# Redesigning a minibinder against an HTH DNA binding domain

The target is an HTH DNA binding domain from Methanomicrobiales.

Target sequence: MILEVCLKDPLMGMPADAEVLNQAVQHFMDRVESVRLVELLKMNFERGEETVIAEITMKAGYTANDLELPEVLGSLEVLKADGRTYTCFLRCVIQDEFLLEKMREFDLDIIWTLPMYKSRDLYVYTCIGDAENLNKVLLLMSTYGEIQNVIFEEATFSGNNPLSRLTPRQRDLLIAAKQYGYYEYPRKINSQQLAEKVGISKATAIEHLRKAEARLIATLLAGY

Starting binder: MFSFLFIYFYFIELLKKIYKSPKGRKIFKEFKEYAKENGINIYDPLYFFREMRDFFEEKGFDL

Here is the predicted structure of the unmutated complex.
């Protein structure tokens, strides 16, 4: 089974007199708009080792020179720059025994995988395992933060039909979108017109289309 | 990215312990003044955590 969990930033809503703790933790992220993992190269929870390739998008007015890791977190090397987005090689090693004990709680019989990203006030993590171990991950994360969204997916082998990864609503909307020319170049209808033809709100249509598209693209690119 | 998440999780655990207890809240007030007076770098979270743990331990509060 596949679990994708969206966790709200656990430091939001802190009491005002805890602000110094928030500043201690938020300093690095104050300059960053988002972090998206491109590759998860090494993850050893017992040794506190994490090696990744990530795309880090800086807030306006900041550059890669403003990406200063605390000395205890390891190293960051910029591999590529494209506007405010930097592809970085990050090597982190945590040696603090109290943090290591915390990390070891997450050393479960699961496989951590992509997508994984942090934006503004959301953390998104994806893992693969049996239902029992995935529920343990959910329980641990709910202890520390507010879960905003959870997606459980069966790992299905459906031959060459990627549509099996979609919900019936997502599939029906995607097919309708294709039939009305939404996916033609140039496009024959827009999302408002599509919503009207299928009898749903524009917001619902956009949500379902975006979910279907994301799922199909992830499936199509799984081997790359 | 897990490294930052675990820093956040540890902070949340500490805050829960501190804010559950009037004694914890009082010691935390004292620590904030101590940290300011002694120039403790709040932008190095692991160093900050260590200093905070030591301060609370000296006051008889186990974080």
């Amino acid at each position: 089974m596949i679990l994708e969990v969206c966790l709200k930033d656990p430091l939001m809503g802190m009491p005002a007199d805890a602000e110094v703790l928030n500043q201690a933790v938020q300093h690095f992220m104050d300059r960053v708009e988002s972090v998206r993992l491109v590759e998860l190269l090494k993850m050893n929870f017992e040794r506190g080792e994490e090696t990744v390739i990530a795309e880090i998008t800086m807030k306006a007015g900041y550059t890669a020179n403003d990406l200063e890791l605390p000395e205890v977190l390891g190293s960051l090397e910029v591999l590529k720059a494209d506007g405010r987005t930097y592809t970085c090689f990050l090597r982190c090693v945590i040696q603090d025994e109290f943090l290591l004990e915390k990390m070891r709680e997450f050393d479960l019989d699961i496989i951590w995988t992509l997508p994984m990203y942090k934006s503004r006030d959301l953390y998104v993590y994806t893992c693969i395992g049996d239902a029992e171990n995935l529920n343990k991950v959910l329980l641990l994360m709910s202890t520390y933060g507010e879960i905003q969204n959870v997606i459980f997916e069966e790992a299905t082998f459906s031959g060459n039909n990627p549509l099996s990864r979609l919900t019936p609503r997502q599939r029906d909307l995607l097919i309708a979108a294709k039939q009305y020319g939404y996916y033609e170049y140039p496009r024959k209808i827009n999302s408002q017109q599509l919503a009207e033809k299928v009898g749903i709100s524009k917001a619902t249509a956009i949500e379902h289309l975006r979910k279907a598209e994301a799922r199909l693209i992830a499936t199509l690119l799984a081997g790359y | 990215m897990f490294s930052f998440l675990f820093i956040y999780f540890y902070f949340i655990e500490l805050l829960k312990k501190i804010y559950k207890s009037p004694k914890g809240r009082k010691i935390f007030k004292e620590f904030k003044e101590y940290a300011k007076e002694n120039g403790i770098n709040i932008y190095d979270p692991l160093y900050f955590f260590r200093e905070m743990r030591d301060f609370f331990e000296e006051k008889g509060f186990d974080l």

All structures and binding effects described here come from prediction rather than measurement.

## R53E

Binder R53, in helix 3, forms a salt bridge with target D96 and rests against F98. Does R53E hurt or help predicted binding?

It hurts. The mutant cannot be placed reliably on the target, probably because the replacement turns an attraction to D96 into a repulsion.

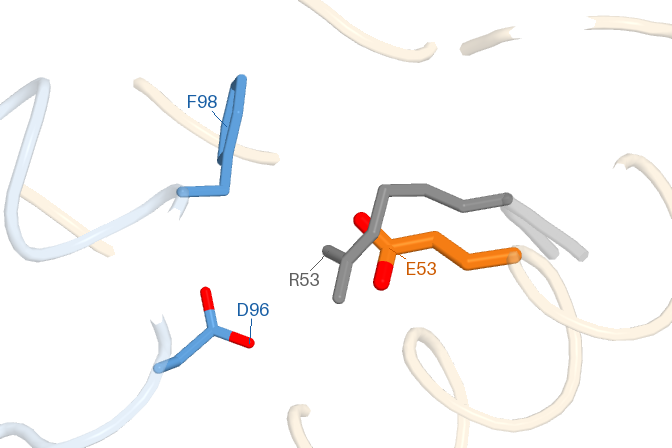
R53E beside target D96 and F98, with the old side chain gray, the new one orange and target residues blue. Here and below, any dashes link polar atoms that lie close in one sampled model; a bond that most other predictions lack is treated as absent in the text.

## F49L

In the same helix, binder F49 touches target V25. Does predicted binding drop with F49L?

No, it holds steady. Leucine makes no consistent target contact, so the ring appears dispensable. The starting design remains the baseline, the best design so far.

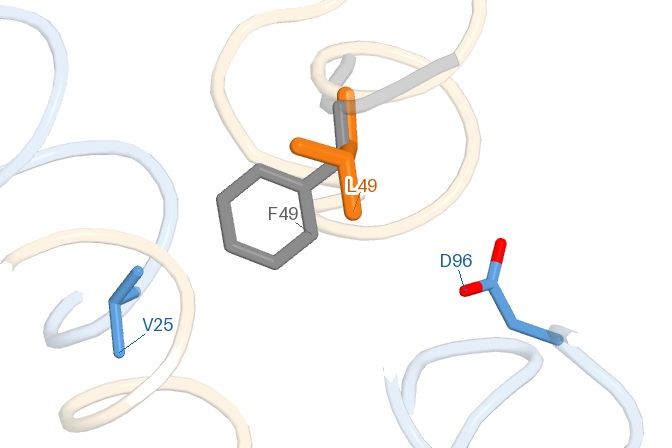
F49L with target V25 and D96.

## S3F/F28R/I42L

Binder S3, early in helix 1, hydrogen-bonds to target E50 and touches C92 and I94. The binder's F28, in helix 2, meets target A18 and L21, and its loop residue I42 meets Q23. Which way does predicted binding move with S3F/F28R/I42L?

It stays about flat, and the baseline stands. F3 keeps the backbone bond to E50 and reaches target F45 and M103, R28 only grazes the target, and L42 still meets Q23. Binder M1 loses several contacts, so gains and losses may cancel.

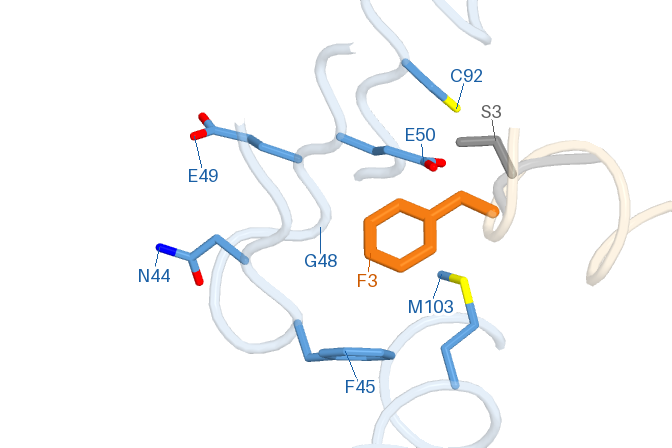
S3F among target F45, E50, C92 and M103.

## F4E/L5K/F6V

In helix 1, binder F4 lies against target F28, L69 and L73, L5 against Y125, and F6 against F45, K102, M103 and F106. What is the predicted outcome of F4E/L5K/F6V?

Severely impaired binding is predicted, with no dependable bound arrangement. Putting charges into a greasy stretch while shrinking F6 probably dismantles its hydrophobic packing, though no single replacement can be blamed.

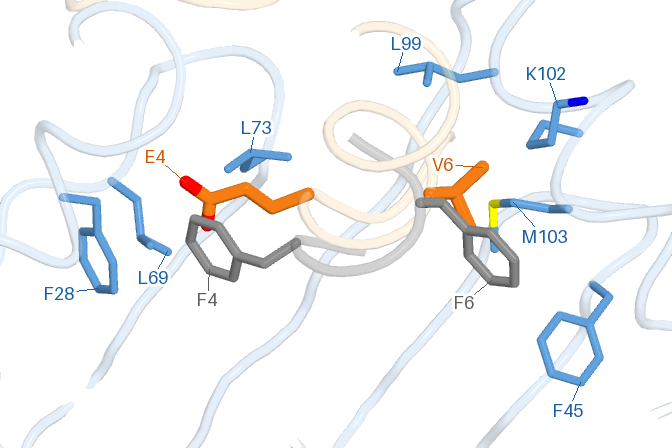
F4E and F6V laid onto the earlier design's pose, near target F28, F45, L73 and M103.

## F2M/F6D/K16R

Binder F2 nestles among target M43, F45, W112, M116 and Y125. F6 occupies the neighboring patch, and K16 hydrogen-bonds to the backbone of target T143. Would one expect F2M/F6D/K16R to bind less well than the baseline?

Yes, weaker binding is predicted, and the mutant's position is uncertain. Aspartate in the largely nonpolar site of F6 is a plausible culprit, but losing the F2 ring or changing K16 could contribute.

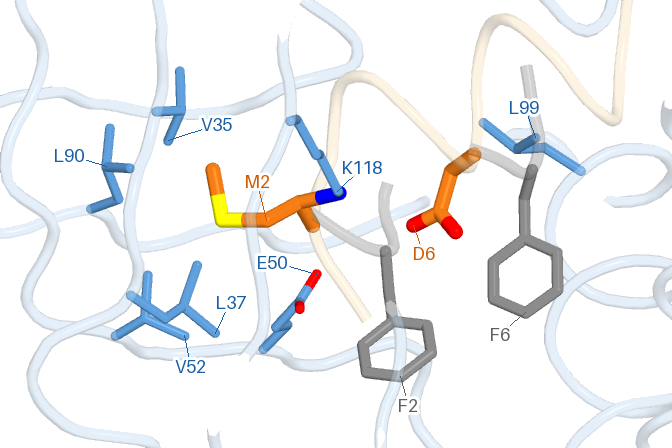
F2M and F6D, with target residues including L37, E50, L99 and K118.

## F9Y/L15P

Along helix 1, binder F9 touches target K102, F106 and Y144, while L15 touches M14 and L21. Does F9Y/L15P damage the interface?

Yes, predicted binding suffers, and no clear binding mode emerges. Proline lacks the backbone NH that a helix needs, which makes it a likelier cause than the hydroxyl added at position 9.

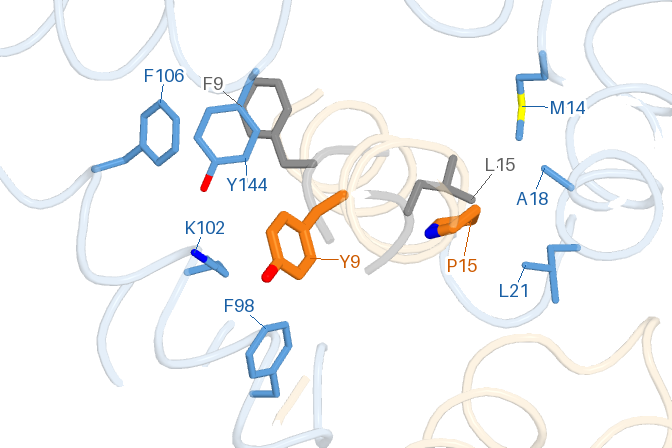
F9Y and L15P with target M14, L21, K102, F106 and Y144.

## Y19E

Near the end of helix 1, binder Y19 lies on target P15, D17 and A18 and hydrogen-bonds to D17. Does Y19E help or hurt?

Neither, by prediction, so it is not kept. Glutamate finds no stable partner, but binder K32 gains a salt bridge to target D17, which may compensate at this edge of the interface.

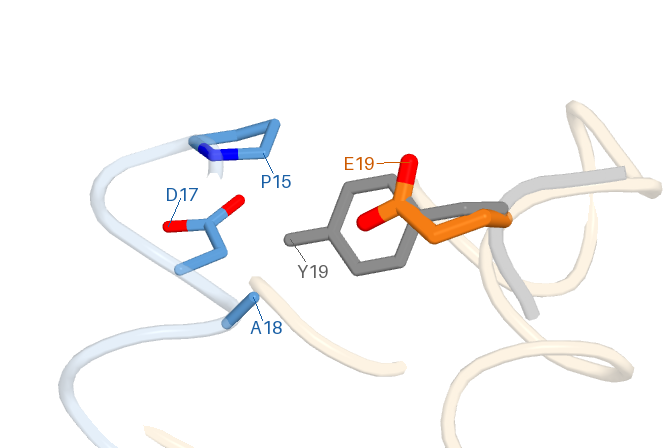
Y19E next to target P15, D17 and A18.

## L5A/F9K/K16L

Binder L5 contacts target Y125, F9 sits against K102, F106 and Y144, and K16 bonds to the T143 backbone. Does predicted binding fall with L5A/F9K/K16L?

Yes, it falls, leaving no trustworthy pose. Alanine offers less packing surface, lysine brings positive charge near target K102, and a leucine side chain cannot hydrogen-bond. Any of these could matter.

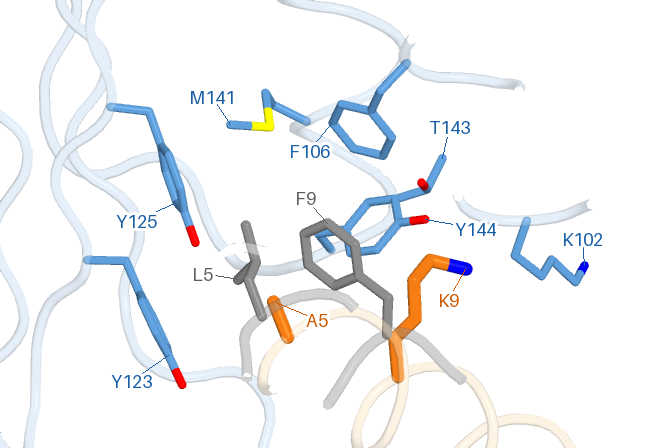
F9K and L5A near target K102, F106, Y125 and Y144.

## R53G

Binder R53 pairs with target D96 and leans on F98. In which direction does R53G move predicted binding?

Downward, again without a reliable pose. Glycine brings no repelling charge, which suggests that arginine itself is useful here, although glycine may also loosen helix 3.

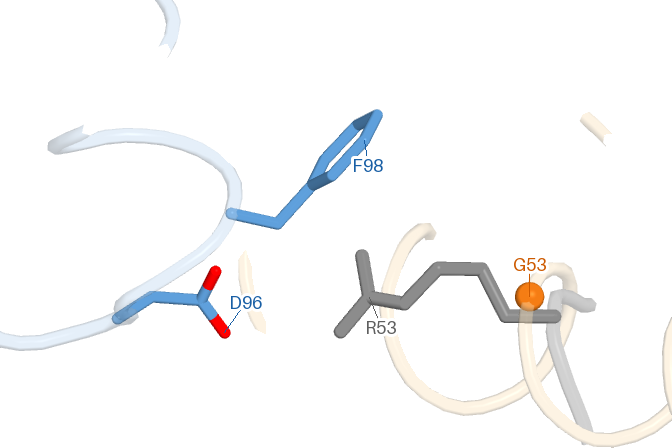
R53G beside target D96 and F98.

## Y8R

Binder Y8, in helix 1, touches target P10, L11, V25 and Q26 and hydrogen-bonds to Y123. What outcome is predicted for Y8R?

Modelled binding is essentially unchanged, so the baseline stays. Arginine keeps most of the packing and forms a salt bridge with target D9, perhaps offsetting the lost hydrogen bond to Y123.

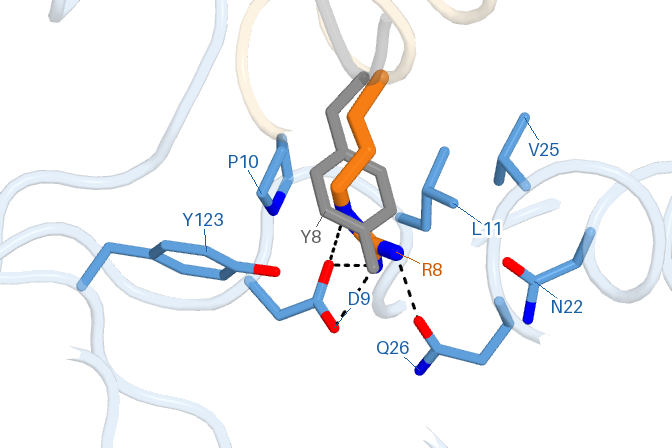
Y8R among target D9, P10, L11, V25 and Y123.

## Y8Q

The same tyrosine, with its bond to target Y123 and its packing around P10, L11 and V25, now becomes glutamine. Should we expect Y8Q to bind less well than the baseline?

No, better binding is expected, and this mutant becomes the baseline. Q8 hydrogen-bonds to target D9, N22 and Y123 while retaining most of the packing. An amide can both donate and accept hydrogen bonds, which may suit this partly polar site better than tyrosine or arginine does.

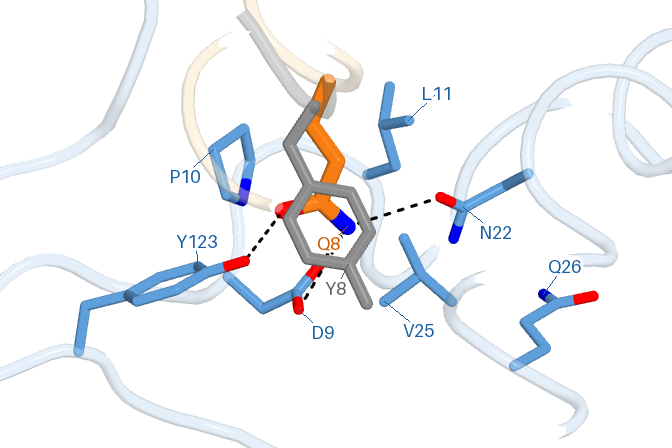
Y8Q with target D9, N22, V25 and Y123.

## L5F/L46E

In the new baseline, binder L5 touches target P10, Y123 and Y125, and L46, in helix 3, touches V72, D96 and L99. Does L5F/L46E harm the interface?

No, predicted binding benefits, and both replacements carry forward. F5 reaches target L7 and Y144 alongside Y123 and Y125, plausibly filling an aromatic site more fully. E46 hydrogen-bonds to the backbone of target Q95 and D96, showing how an acid can find partners even beside another acid. The two contributions cannot be separated.

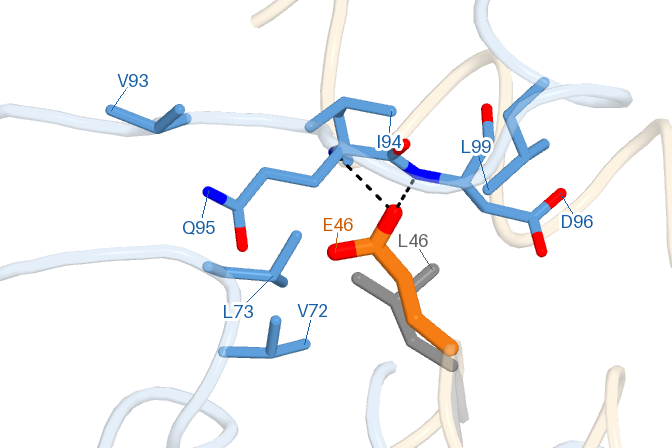
L46E near target V72, I94, Q95 and D96.

## L15V

Binder L15 now rests on target M14, A18 and L21. Is L15V a help or a hindrance to predicted binding?

Neither, and leucine stays. Valine touches target M14 and P15 but leaves A18 and L21. Its tolerance suggests that the exact packing here matters little.

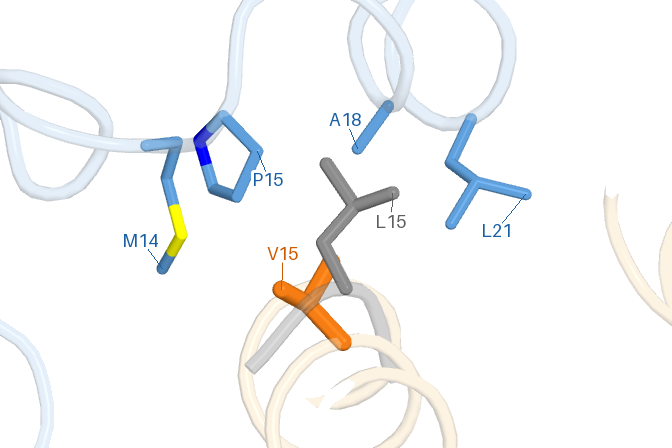
L15V with target M14, P15, A18 and L21.

## Q8R/P45E/R53I

Binder Q8 hydrogen-bonds to target D9 and Y123, P45 meets A24 and V72 at the start of helix 3, and R53 pairs with D96. Does predicted binding drop with Q8R/P45E/R53I?

Yes, steeply, and the pose is unresolved. The mutant gives up the favorable glutamine, puts a charge against nonpolar residues and removes the R53 salt bridge. Arginine was tolerated at position 8 earlier, so it seems unlikely to explain the whole loss.

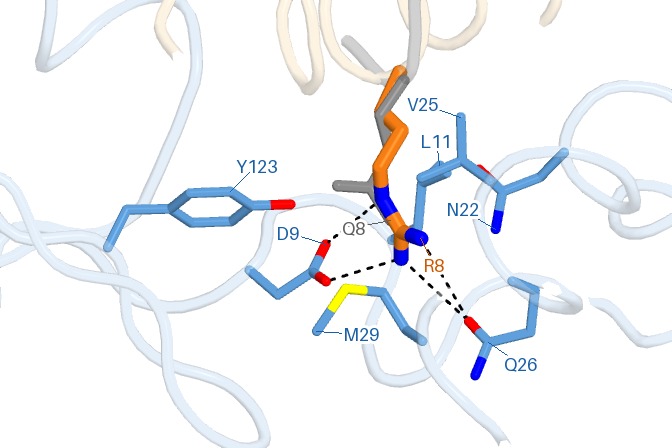
Q8R near target D9, N22, V25 and Y123.

## F11Y/R53V

Binder F11, in helix 1, contacts target L21 and N22, while R53 holds D96 and F98. Where does F11Y/R53V take predicted binding?

Sharply downward. Y11 still touches L21 and V53 still touches F98, but the R53 salt bridge is gone, as is the one from binder E13 to target K102. Binder R50 picks up D96 without rescuing the mutant. This fits the other losses at position 53, though Y11 may share responsibility.

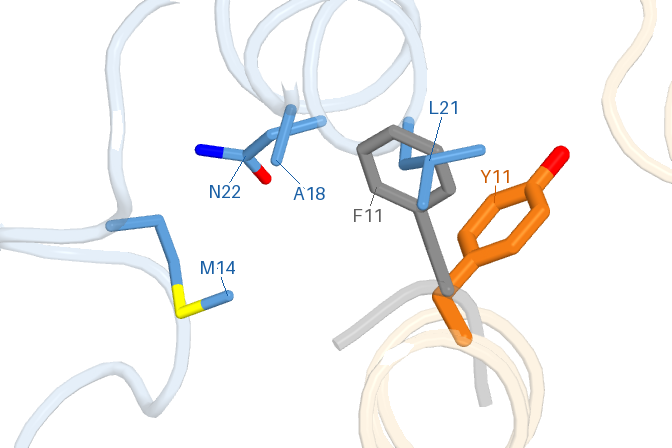
F11Y with target M14, A18, L21 and N22.

## F9I/E13D/F49A

In the baseline, binder F9 touches target P10, Y144 and G145, E13 forms a salt bridge with K102, and F49 touches L99. How is F9I/E13D/F49A predicted to bind?

Better, and this becomes the baseline. I9 fits among target P10, K102, F106 and Y144. The shorter D13 keeps the K102 salt bridge and adds a hydrogen bond to Y144, while A49 makes no lasting contact. A closer fit around Y144 may explain the gain, but none of these replacements is tested alone.

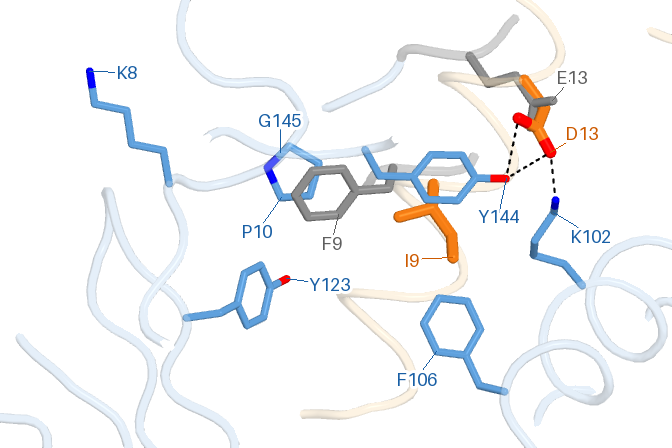
F9I and E13D near target P10, K102, F106 and Y144.

## I9Y/D13F

Binder I9 sits among target P10, K102, F106 and Y144, and D13 bonds to K102 and Y144. Is weaker binding predicted for I9Y/D13F?

No, comparable binding is expected, and the baseline is unchanged. Y9 hydrogen-bonds to target E105, and F13 lies against K102 and Y144. These contacts may make up for the polar bonds of D13, so its salt bridge does not look essential.

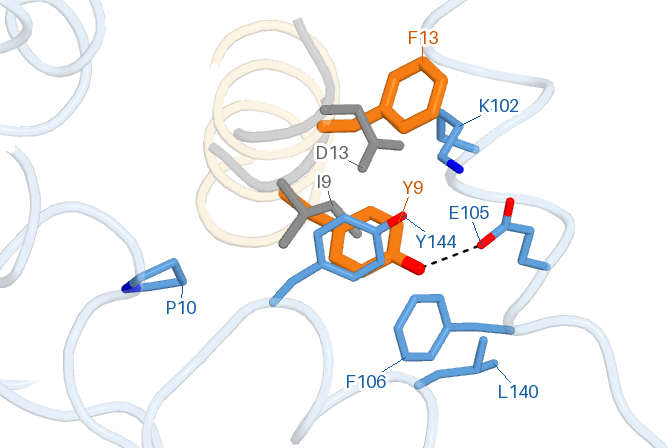
I9Y and D13F with target K102, E105, F106 and Y144.

## What this target wants from a binder

The best design carries L5F/Y8Q/F9I/E13D/L46E/F49A. It is predicted to bind far better than the start, with a confidently modelled interface.

Final binder: MFSFFFIQIYFIDLLKKIYKSPKGRKIFKEFKEYAKENGINIYDPEYFAREMRDFFEEKGFDL

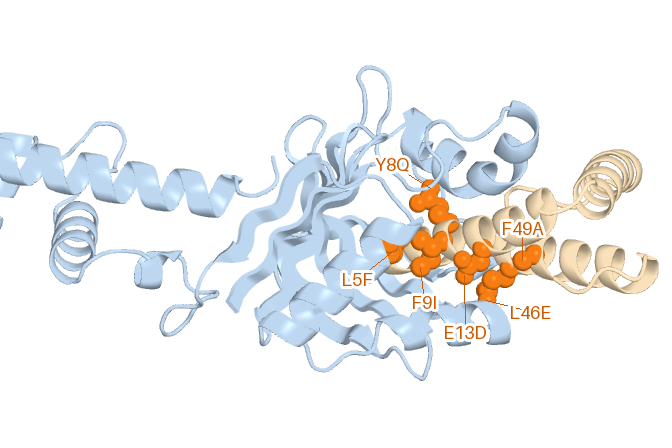
The final complex, with the target pale blue, the binder pale orange and side chains that differ from the start as orange spheres.

The predictions favor a hydrophobic start to helix 1, with binder F2, F4, F5 and F6 against the target's aromatic and aliphatic patches and the binder's first residues anchored through their backbone to target E50. At position 8 they prefer glutamine, bonding to target D9, N22 and Y123. Isoleucine at 9 with aspartate at 13 suits the surface around target K102 and Y144, and an aromatic pair does about as well.

In helix 3, the predictions favor R53 opposite target D96, and the best design places E46 against the backbone of the target's Q95–D96 loop. Binder positions 19 and 49 look forgiving, and position 15 accepts valine.

What the predictions disfavor is replacing R53, since every mutant that does so fares worse. On the evidence of combined replacements, they also argue against charged or small side chains at binder positions 4 to 6, and against proline within helix 1.